User: The target is a gene transfer agent family protein from Bradyrhizobium.

Target sequence: MSEVDPCARTITWGEQTYGLNLNYPWVRRVLSYRGINGKPPASLLLGFETGAYSIDDIERILELGLIGSGMSERDADKLLDQHVRGAPVAANAAVAADVLMALYVGKPDDARA

Starting nanobody, numbered sequentially along the chain: QVQLVESGGGLVQAGGSLRLSCVVSGSIFGTIMMGWYRQAPGKQRELVAAILGSGNIAYVDSVKGRFTISKDNAKKTVYLQMNSLKPEDTADYFCNLFRFVGGFEAVWGQGTQVTVSS

Predicted starting complex, target first:
């Protein structure tokens, strides 16, 4: 694999690691039409500077990221129930910011580095 | 122009400690997030710890209680104190600064290698 998707990120809950990617075509279409809970993605991303985001925003970003990485909506919802809903939000919020950042600036790792 | 320079990596025995530093050259205006990522051989780069512009601090589960991220705005430096190191922490560690100044921008350092021997 000579190139890594610059928008791909991961999240680890317990001992399991899952892919996140907001750059899948119909996820991008959802983001274009509906934003994230009605917010433009750029506005929400700026909100991480000031704390202007909700728990629901974090859940939706992670949901779309899981789906965009190939997971069914049903399986994504189960993981949100297990790891996000009712759990402390801090680590999930940082990863949500990370994957949303990736959509705008890409560029993370590469196989070579 | 913003640049990040990491330092503090090295070889350490399991159970040991290291402190990584990331010095930001240039303005930190508009910072949305500053963080440390790591990449082990054959794996994707993963977020380890971050400070959001709001002040919120987060850690990935595998390092909670062992790693501490902090920053010194006067020195424009972000630190990662790594205690109780395990062989599984072996990776290249990268500093990242994400900001908005007329557009979204992410800046990455060149990385600093951490190797934890058993």
């Amino acid at each position: 694999m000579s190139e890594v998707d610059p928008c791909a990120r991961t999240i680890t809950w317990g001992e399991q690691t899952y892919g996140l990617n907001l750059n899948y075509p119909w996820v991008r279409r959802v983001l274009s039409y509906r934003g994230i809970n009605g917010k433009p993605p750029a506005s929400l991303l700026l909100g991480f500077e000031t704390g202007a985001y909700s728990i629901d925003d974090i859940e939706r970003i992670l949901e779309l990221g899981l789906i965009g990485s190939g997971m069914s909506e049903r399986d994504a919802d189960k993981l949100l129930d297990q790891h996000v809903r009712g759990a402390p939000v801090a680590a999930n919020a940082a990863v949500a910011a990370d994957v949303l950042m990736a959509l705008y600036v890409g560029k993370p790792d590469d196989a070579r580095a | 122009q913003v640049q990040l320079v990491e330092s503090g990596g090295g070889l350490v025995q399991a159970g040991g400690s290291l402190r990584l530093s990331c010095v930001v050259s240039g303005s930190i205006f508009g910072t949305i997030m500053m963080g440390w990522y790591r990449q082990a051989p054959g794996k994707q780069r993963e977020l380890v710890a971050a400070i959001l512009g709001s002040g919120n601090i987060a850690y990935v589960d595998s390092v909670k209680g062992r790693f501490t991220i902090s920053k010194d705005n006067a020195k424009k430096t972000v630190y990662l104190q790594m205690n109780s190191l395990k062989p599984e922490d072996t990776a290249d560690y990268f500093c990242n600064l994400f900001r908005f100044v007329g557009g979204f921008e992410a800046v990455w350092g060149q990385g600093t290698q951490v190797t934890v021997s058993s």

All structures and binding changes here are computed, and none is confirmed by measurement.

True or false: mutating the binder's Ile32 to Arg and Asn96 to Leu would boost its predicted affinity.

Expert: False; predicted affinity falls sharply. Ile32, in CDR1, rests against the target's Phe48, while Asn96, in CDR3, only grazes target Met101. The double mutant has no reliable docking arrangement. A charged arginine may suit the aromatic contact poorly, but either mutation could be responsible. The starting design remains the parent sequence.

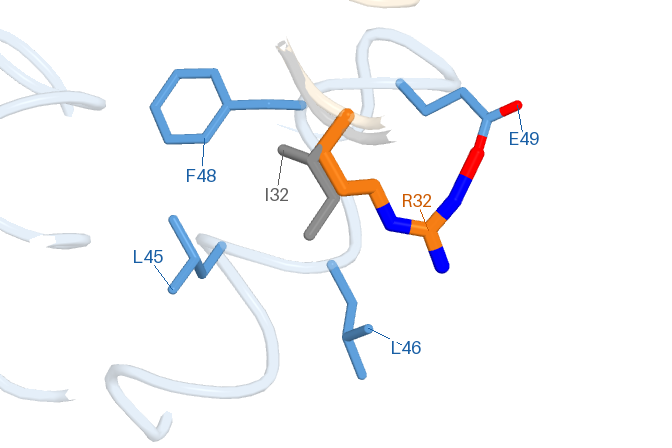
Ile32 to Arg near target Leu45, Leu46, Phe48 and Glu49, with the old side chain gray, the new one orange and target residues blue. Only one of the repeated predictions is pictured each time, with dashes for its possible hydrogen bonds; the discussion ignores those that don't recur across predictions.

User: Does the Ala58 to Glu design lose affinity in the prediction?

Expert: Yes, a great deal is predicted to be lost. Ala58, in CDR2, lies at the edge of contact with target Ala90, Ala91 and Ala94. With glutamate, the binder cannot be placed with confidence. That alanine-rich helical surface probably offers little room and no partner for a negative charge.

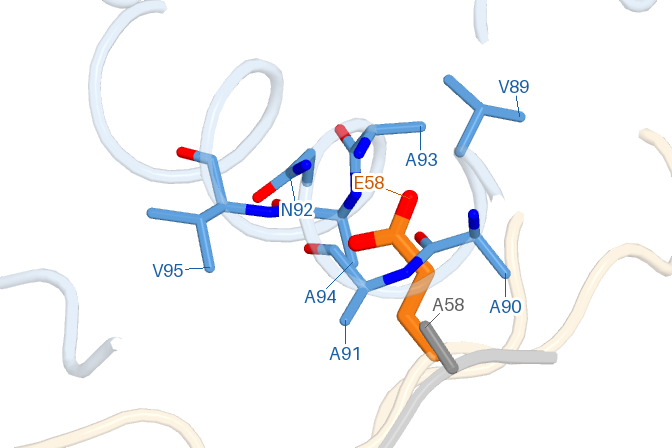
Ala58 to Glu, laid onto the parent sequence's pose, beside target residues Val89 through Val95.

User: Which better describes the design with Leu52 to Phe and Phe100 to Met: a stronger predicted binder than the parent sequence, or a weaker one?

Expert: A stronger predicted binder. Leu52, in CDR2, only skims target Phe48, Tyr53 and Ala97, whereas phenylalanine sits firmly against Phe48, Ala94 and Ala97. In CDR3, Met100 keeps the contact that Phe100 makes with target Leu46, and the binder's Ile32 now also reaches Leu46 and Glu49.

In exchange, binder Met33 leaves target Asp98, Ser54 loses its backbone hydrogen bond to target Phe48, and Asn56 loses its bond to target Tyr53. Fuller hydrophobic packing plausibly outweighs those losses, though neither mutation can be credited alone. Both enter the parent sequence.

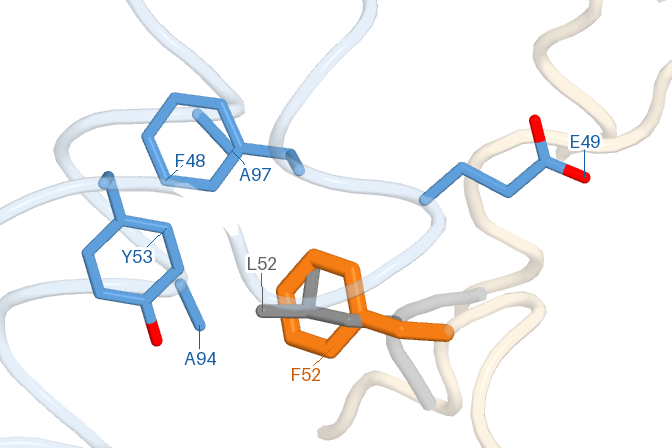
Leu52 to Phe among target Phe48, Glu49, Tyr53, Ala94 and Ala97.

User: How should Ile32 to Ala be ranked against the parent sequence for predicted binding?

Expert: Far below it. Ile32 now spans target Leu46, Phe48 and Glu49, and the alanine design yields no trustworthy pose. A lone methyl group is probably too short to cover that patch.

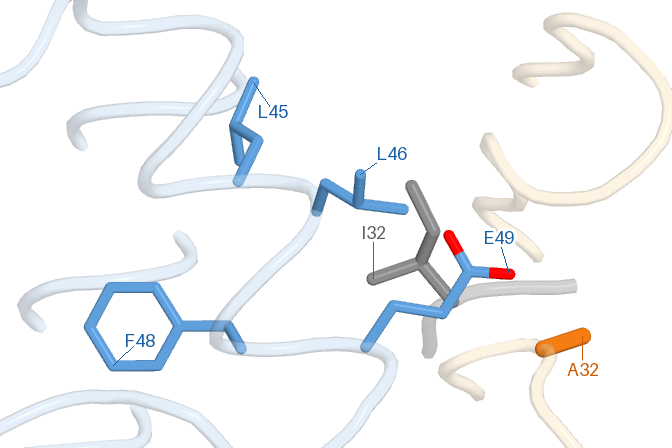
Ile32 to Ala near target Leu45, Leu46, Phe48 and Glu49.

User: For Ser54 to Glu, in which direction does computed binding move?

Expert: Steeply downward. Ser54, in CDR2, makes a backbone-to-backbone hydrogen bond with target Glu49 and nestles against Thr50. The mutant's placement is uncertain, so its contacts cannot be read. A longer side chain may fit this close approach badly, and its charge could also be repelled by Glu49.

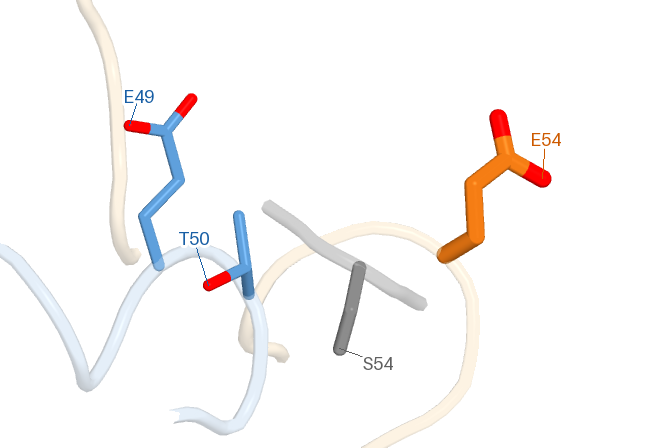
Ser54 to Glu, laid onto the parent sequence's pose, next to target Glu49 and Thr50.

User: True or false: Ile32 to Gln would raise predicted affinity.

Expert: False; it is expected to drop a long way. The isoleucine's contacts with target Leu46, Phe48 and Glu49 give way to a complex with no dependable geometry. Glutamine has the reach that alanine lacks, but ends in a polar amide, which suggests that length alone is insufficient against this largely hydrophobic patch.

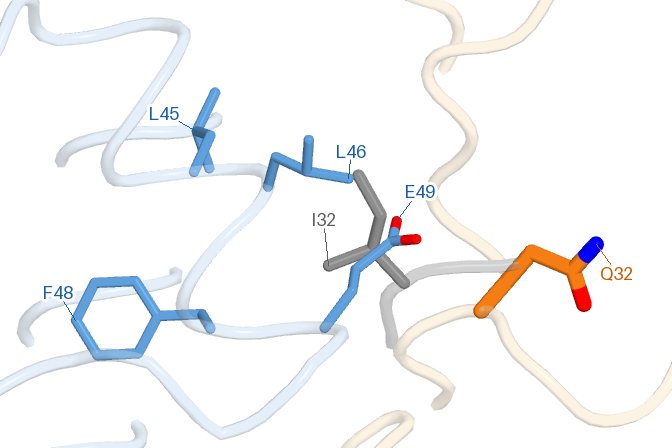
Ile32 to Gln beside target Leu45, Leu46, Phe48 and Glu49.

User: Is Phe98 to Ile predicted to cost affinity?

Expert: Yes, the predicted cost is heavy. The binder's Phe98, in CDR3, bridges target Leu45, Met101 and Val105, tying together two helical stretches. No convincing complex emerges with isoleucine. Although hydrophobic, it is shorter and branches close to the backbone, so it probably cannot fill the ring's space.

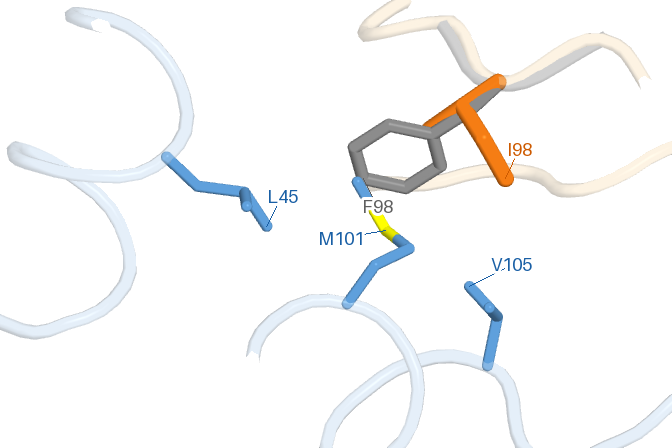
Phe98 to Ile facing target Leu45, Met101 and Val105.

User: And Phe98 to Leu: a stronger or a weaker binder in the model?

Expert: A weaker one in the model, though less severely so than with isoleucine. Leucine holds on to target Leu45 and Met101 but no longer reaches Val105. Branching farther from the backbone may let it imitate part of the ring, yet spanning all three residues seems to take phenylalanine's size. Phe98 stays.

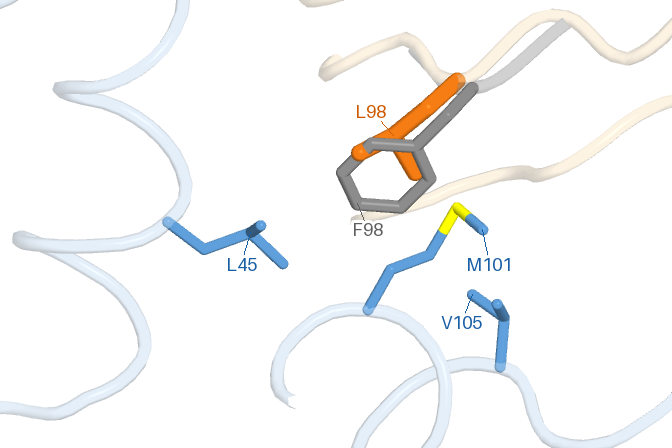
Phe98 to Leu with target Leu45, Met101 and Val105.

User: Where does Ala106 to Ile rank against the parent sequence in computed binding?

Expert: Far beneath it. Ala106, in CDR3, lies against target Val105, and with isoleucine the binding arrangement is unresolved. Extra hydrophobic bulk can help where there is a gap to fill, but alanine may already occupy the available space.

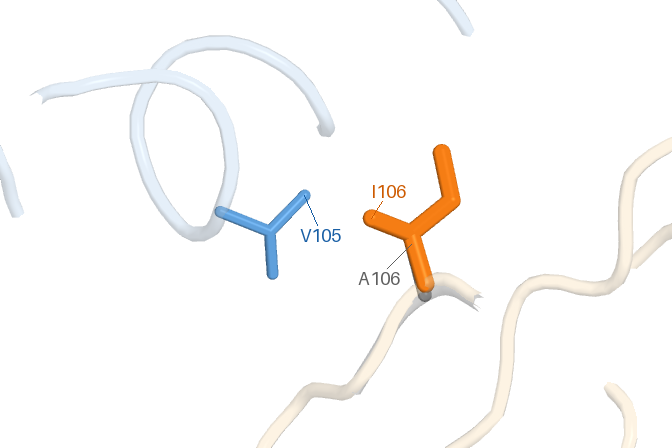
Ala106 to Ile next to target Val105.

User: Which way does predicted binding go with Ser54 to Asn and Ala106 to Met together?

Expert: Downward, by a wide margin. Asn54 keeps serine's backbone bond to target Glu49 and its contact with Thr50, adding packing against Glu49 and a hydrogen bond to the Thr50 backbone. Met106 touches target Met101 as well as Val105. Elsewhere, a hydrogen bond between binder Gln39 and target Asp110 disappears.

These mostly added contacts do not explain the decline, and the two mutations' effects cannot be separated.

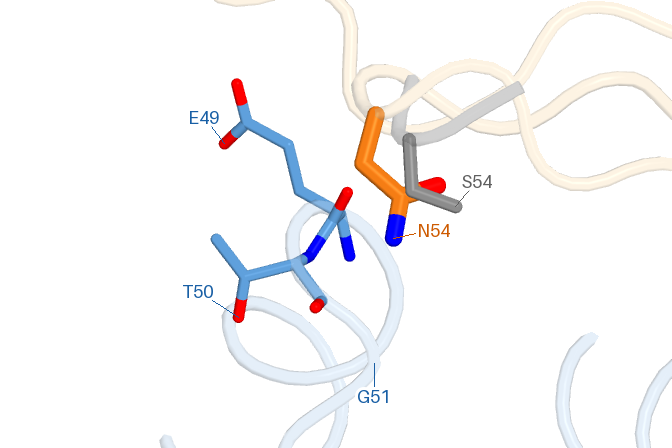
Ser54 to Asn alongside target Glu49, Thr50 and Gly51.

User: True or false: combining Gly53 to Tyr with Phe104 to Val would improve predicted affinity.

Expert: False; computed affinity is much lower. Gly53, in CDR2, just brushes target Glu49, while Phe104, in CDR3, sits against target Ala42, Leu45, Leu46 and Tyr104. The design gives no credible pose. Tyrosine could crowd the loop and valine could leave the hydrophobic patch underfilled, but the blame cannot be divided.

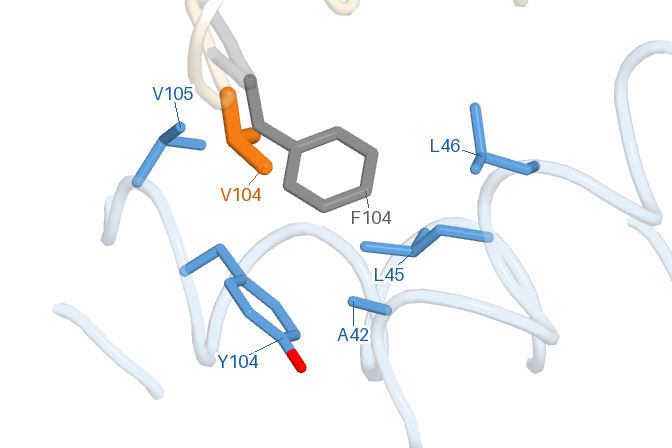
Phe104 to Val near target Ala42, Leu45, Leu46, Tyr104 and Val105.

User: Does Phe52 to Trp lose modelled affinity?

Expert: Yes, modelled affinity falls substantially. Tryptophan keeps phenylalanine's contacts with target Phe48 and Ala97, but trades Ala94 for Glu49. Its neighbours suffer too: binder Ile32 comes off Phe48, and Ser54 loses both its backbone bond to Glu49 and its contact with target Thr50. The double ring appears too large, disturbing the fit around it.

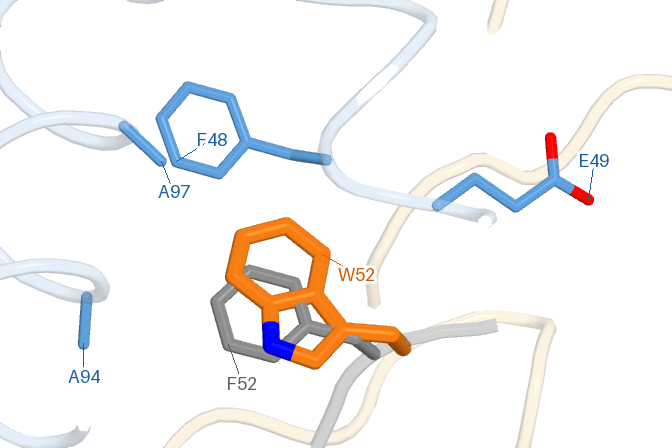
Phe52 to Trp among target Phe48, Glu49, Ala94 and Ala97.

User: With Phe104 to Leu and Ala106 to Ile, is the binder expected to be stronger or weaker than the parent sequence?

Expert: It is expected to be much weaker. The mutations alter Phe104's contact with target Ala42, Leu45, Leu46 and Tyr104, and Ala106's with Val105, and the resulting complex cannot be modelled reliably. Ile106 is already damaging alone, so this shows only that Leu104 does not rescue it.

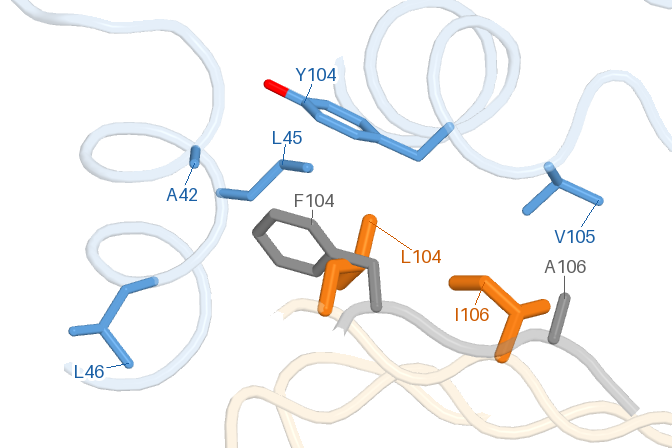
Phe104 to Leu and Ala106 to Ile beside target Ala42, Leu45, Leu46, Tyr104 and Val105.

User: How does Phe104 to Leu by itself rank for predicted binding?

Expert: Far below the parent sequence. Even with Ala106 intact, replacing the ring leaves the binder without a well-defined position. Leucine preserves hydrophobicity, but probably lacks the broad, flat surface needed to cover target Ala42, Leu45, Leu46 and Tyr104 at once.

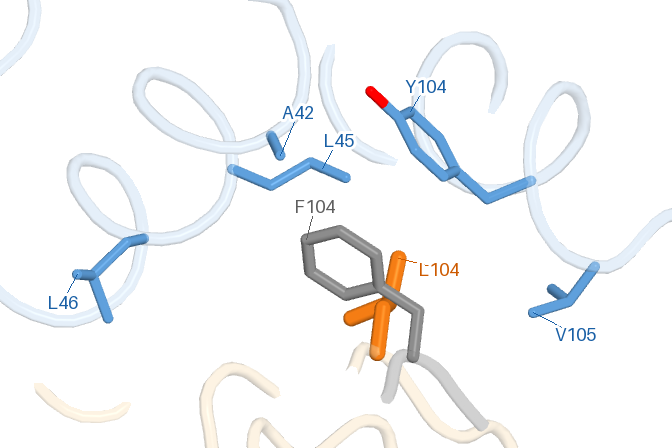
Phe104 to Leu facing target Ala42, Leu45, Leu46, Tyr104 and Val105.

User: For Phe104 to Tyr, what is the direction of any predicted change?

Expert: Downward: predicted binding deteriorates greatly. Tyrosine retains the ring's contacts with target Ala42, Leu45, Leu46 and Tyr104 and adds a hydrogen bond to the Ala42 backbone, while binder Gln39 loses its bond to target Asp110. The contacts hardly account for so large a drop. Possibly the new bond fails to repay the cost of taking a hydroxyl out of water into a nonpolar site.

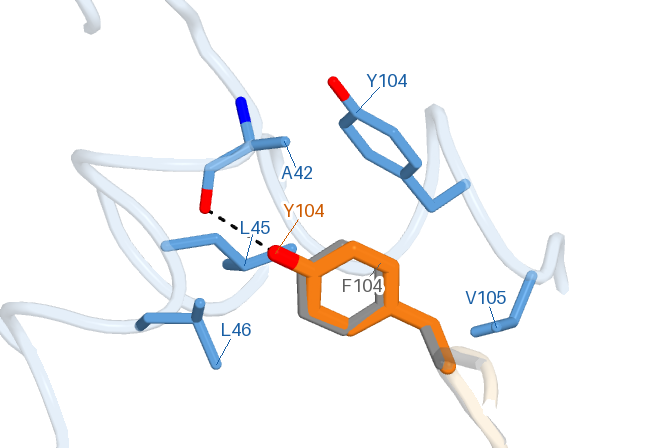
Phe104 to Tyr with target Ala42, Leu45, Leu46, Tyr104 and Val105.

User: True or false: Ile32 to Leu would boost computed affinity.

Expert: False; computed affinity goes down markedly. Leucine still meets target Leu46 and Glu49 but misses Phe48. Binder Trp108 picks up target Lys107, and the bond from binder Gln39 to target Asp110 is lost. Since leucine matches isoleucine in size and hydrophobicity, this position seems to depend on shape as well.

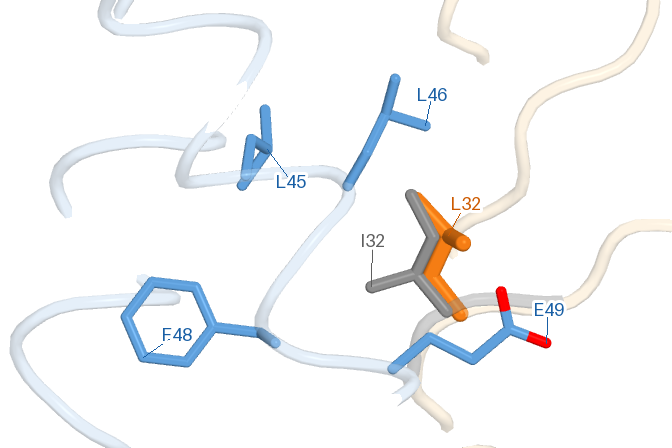
Ile32 to Leu near target Leu45, Leu46, Phe48 and Glu49.

User: Does the prediction show Ala106 to Leu losing affinity?

Expert: Yes, it shows a large loss. Like alanine, leucine contacts target Val105 and gains no further partner, while binder Gln39 again parts from target Asp110. Crowding is only an inference, but it fits the poor results of every design that enlarges Ala106.

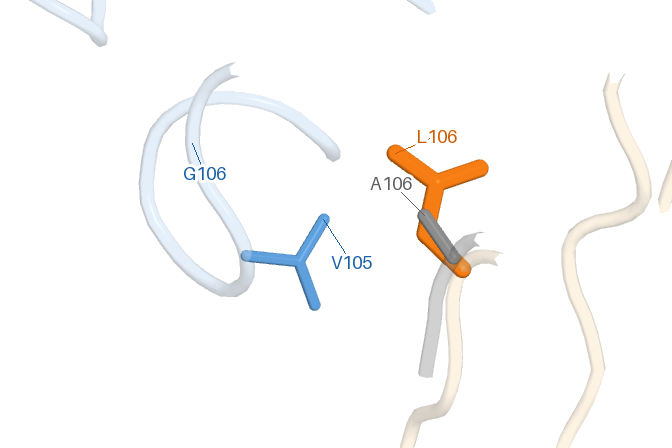
Ala106 to Leu beside target Val105 and Gly106.

User: Is the Ala50 to Met design a stronger or a weaker predicted binder?

Expert: A stronger one, by prediction. Ala50, in CDR2, scarcely reaches target Ala94, whereas methionine presses against it, and binder Met33 gains a contact with target Ala97. The flexible, nonpolar side chain likely fills spare room against this helix.

The bond between binder Gln39 and target Asp110 vanishes here too, so its loss alone is unlikely to explain the earlier declines. Met50 joins the parent sequence.

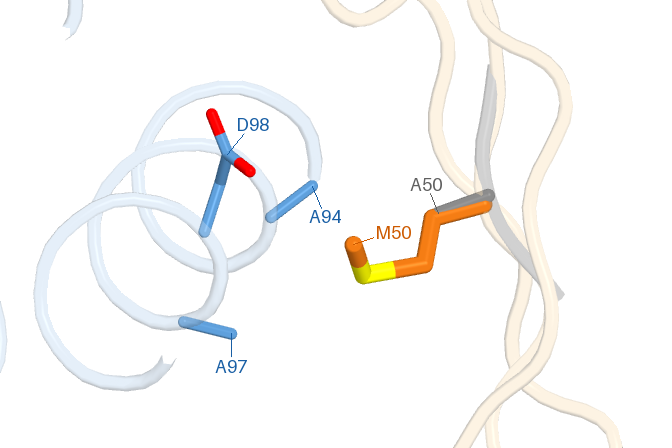
Ala50 to Met near target Ala94, Ala97 and Asp98.

User: How should Tyr59 to His be ranked against the parent sequence for predicted binding?

Expert: Above it. At this CDR2 position, tyrosine and histidine alike make only marginal contact with target Ala91, and binder Phe52 slips off target Ala97. The contacts offer no explanation for the improvement. His59 is carried forward.

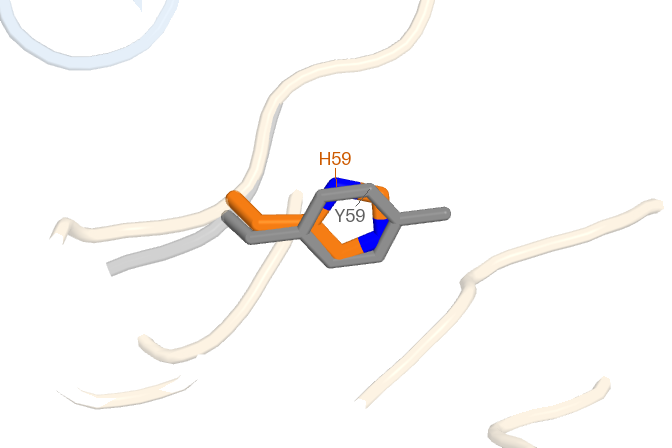
Tyr59 to His, with no target residue close enough to be drawn.

User: Which design is best overall, and what does this target want from a binder?

Expert: The best combines Ala50 to Met, Leu52 to Phe, Tyr59 to His and Phe100 to Met. It is predicted to bind far better than the start, with a confidently modelled interface.

Final sequence: QVQLVESGGGLVQAGGSLRLSCVVSGSIFGTIMMGWYRQAPGKQRELVAMIFGSGNIAHVDSVKGRFTISKDNAKKTVYLQMNSLKPEDTADYFCNLFRMVGGFEAVWGQGTQVTVSS

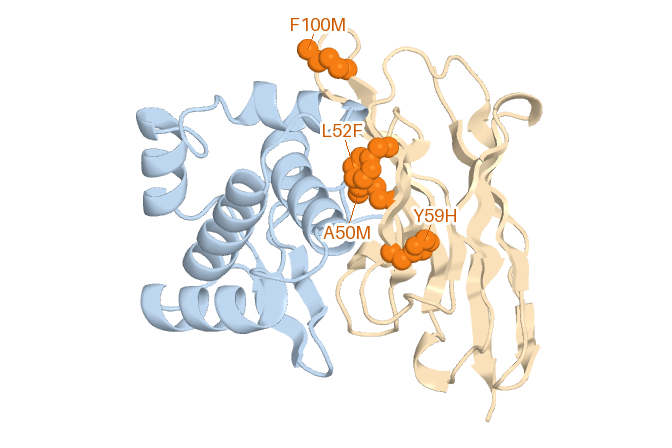
The final complex, with the target pale blue, the binder pale orange and the side chains that differ from the start as orange spheres.

The predictions favor closely fitted hydrophobic side chains on two helical stretches of the target. Around target Ala42 to Glu49, they favor isoleucine at binder position 32 and phenylalanine at 104, with Met100 against target Leu46. Phenylalanine at 98 bridges from target Leu45 to Met101 and Val105. Methionine at 50 and phenylalanine at 52 cover target Ala94, with the latter also reaching Phe48.

The framework contributes as well, although these residues go unvaried: Tyr37 hydrogen-bonds to target Asp98, Leu47 lies against Ala94, Val95 and Asp98, and Trp108 meets Pro108. Histidine is preferred over tyrosine at binder position 59, for unclear reasons.

The predictions favor keeping the binder's Ser54, Ala58 and Ala106 small. They argue against glutamate at 54 or 58, tryptophan at 52, smaller aliphatic residues at 98 or 104, and even such conservative swaps as leucine at 32 or tyrosine at 104.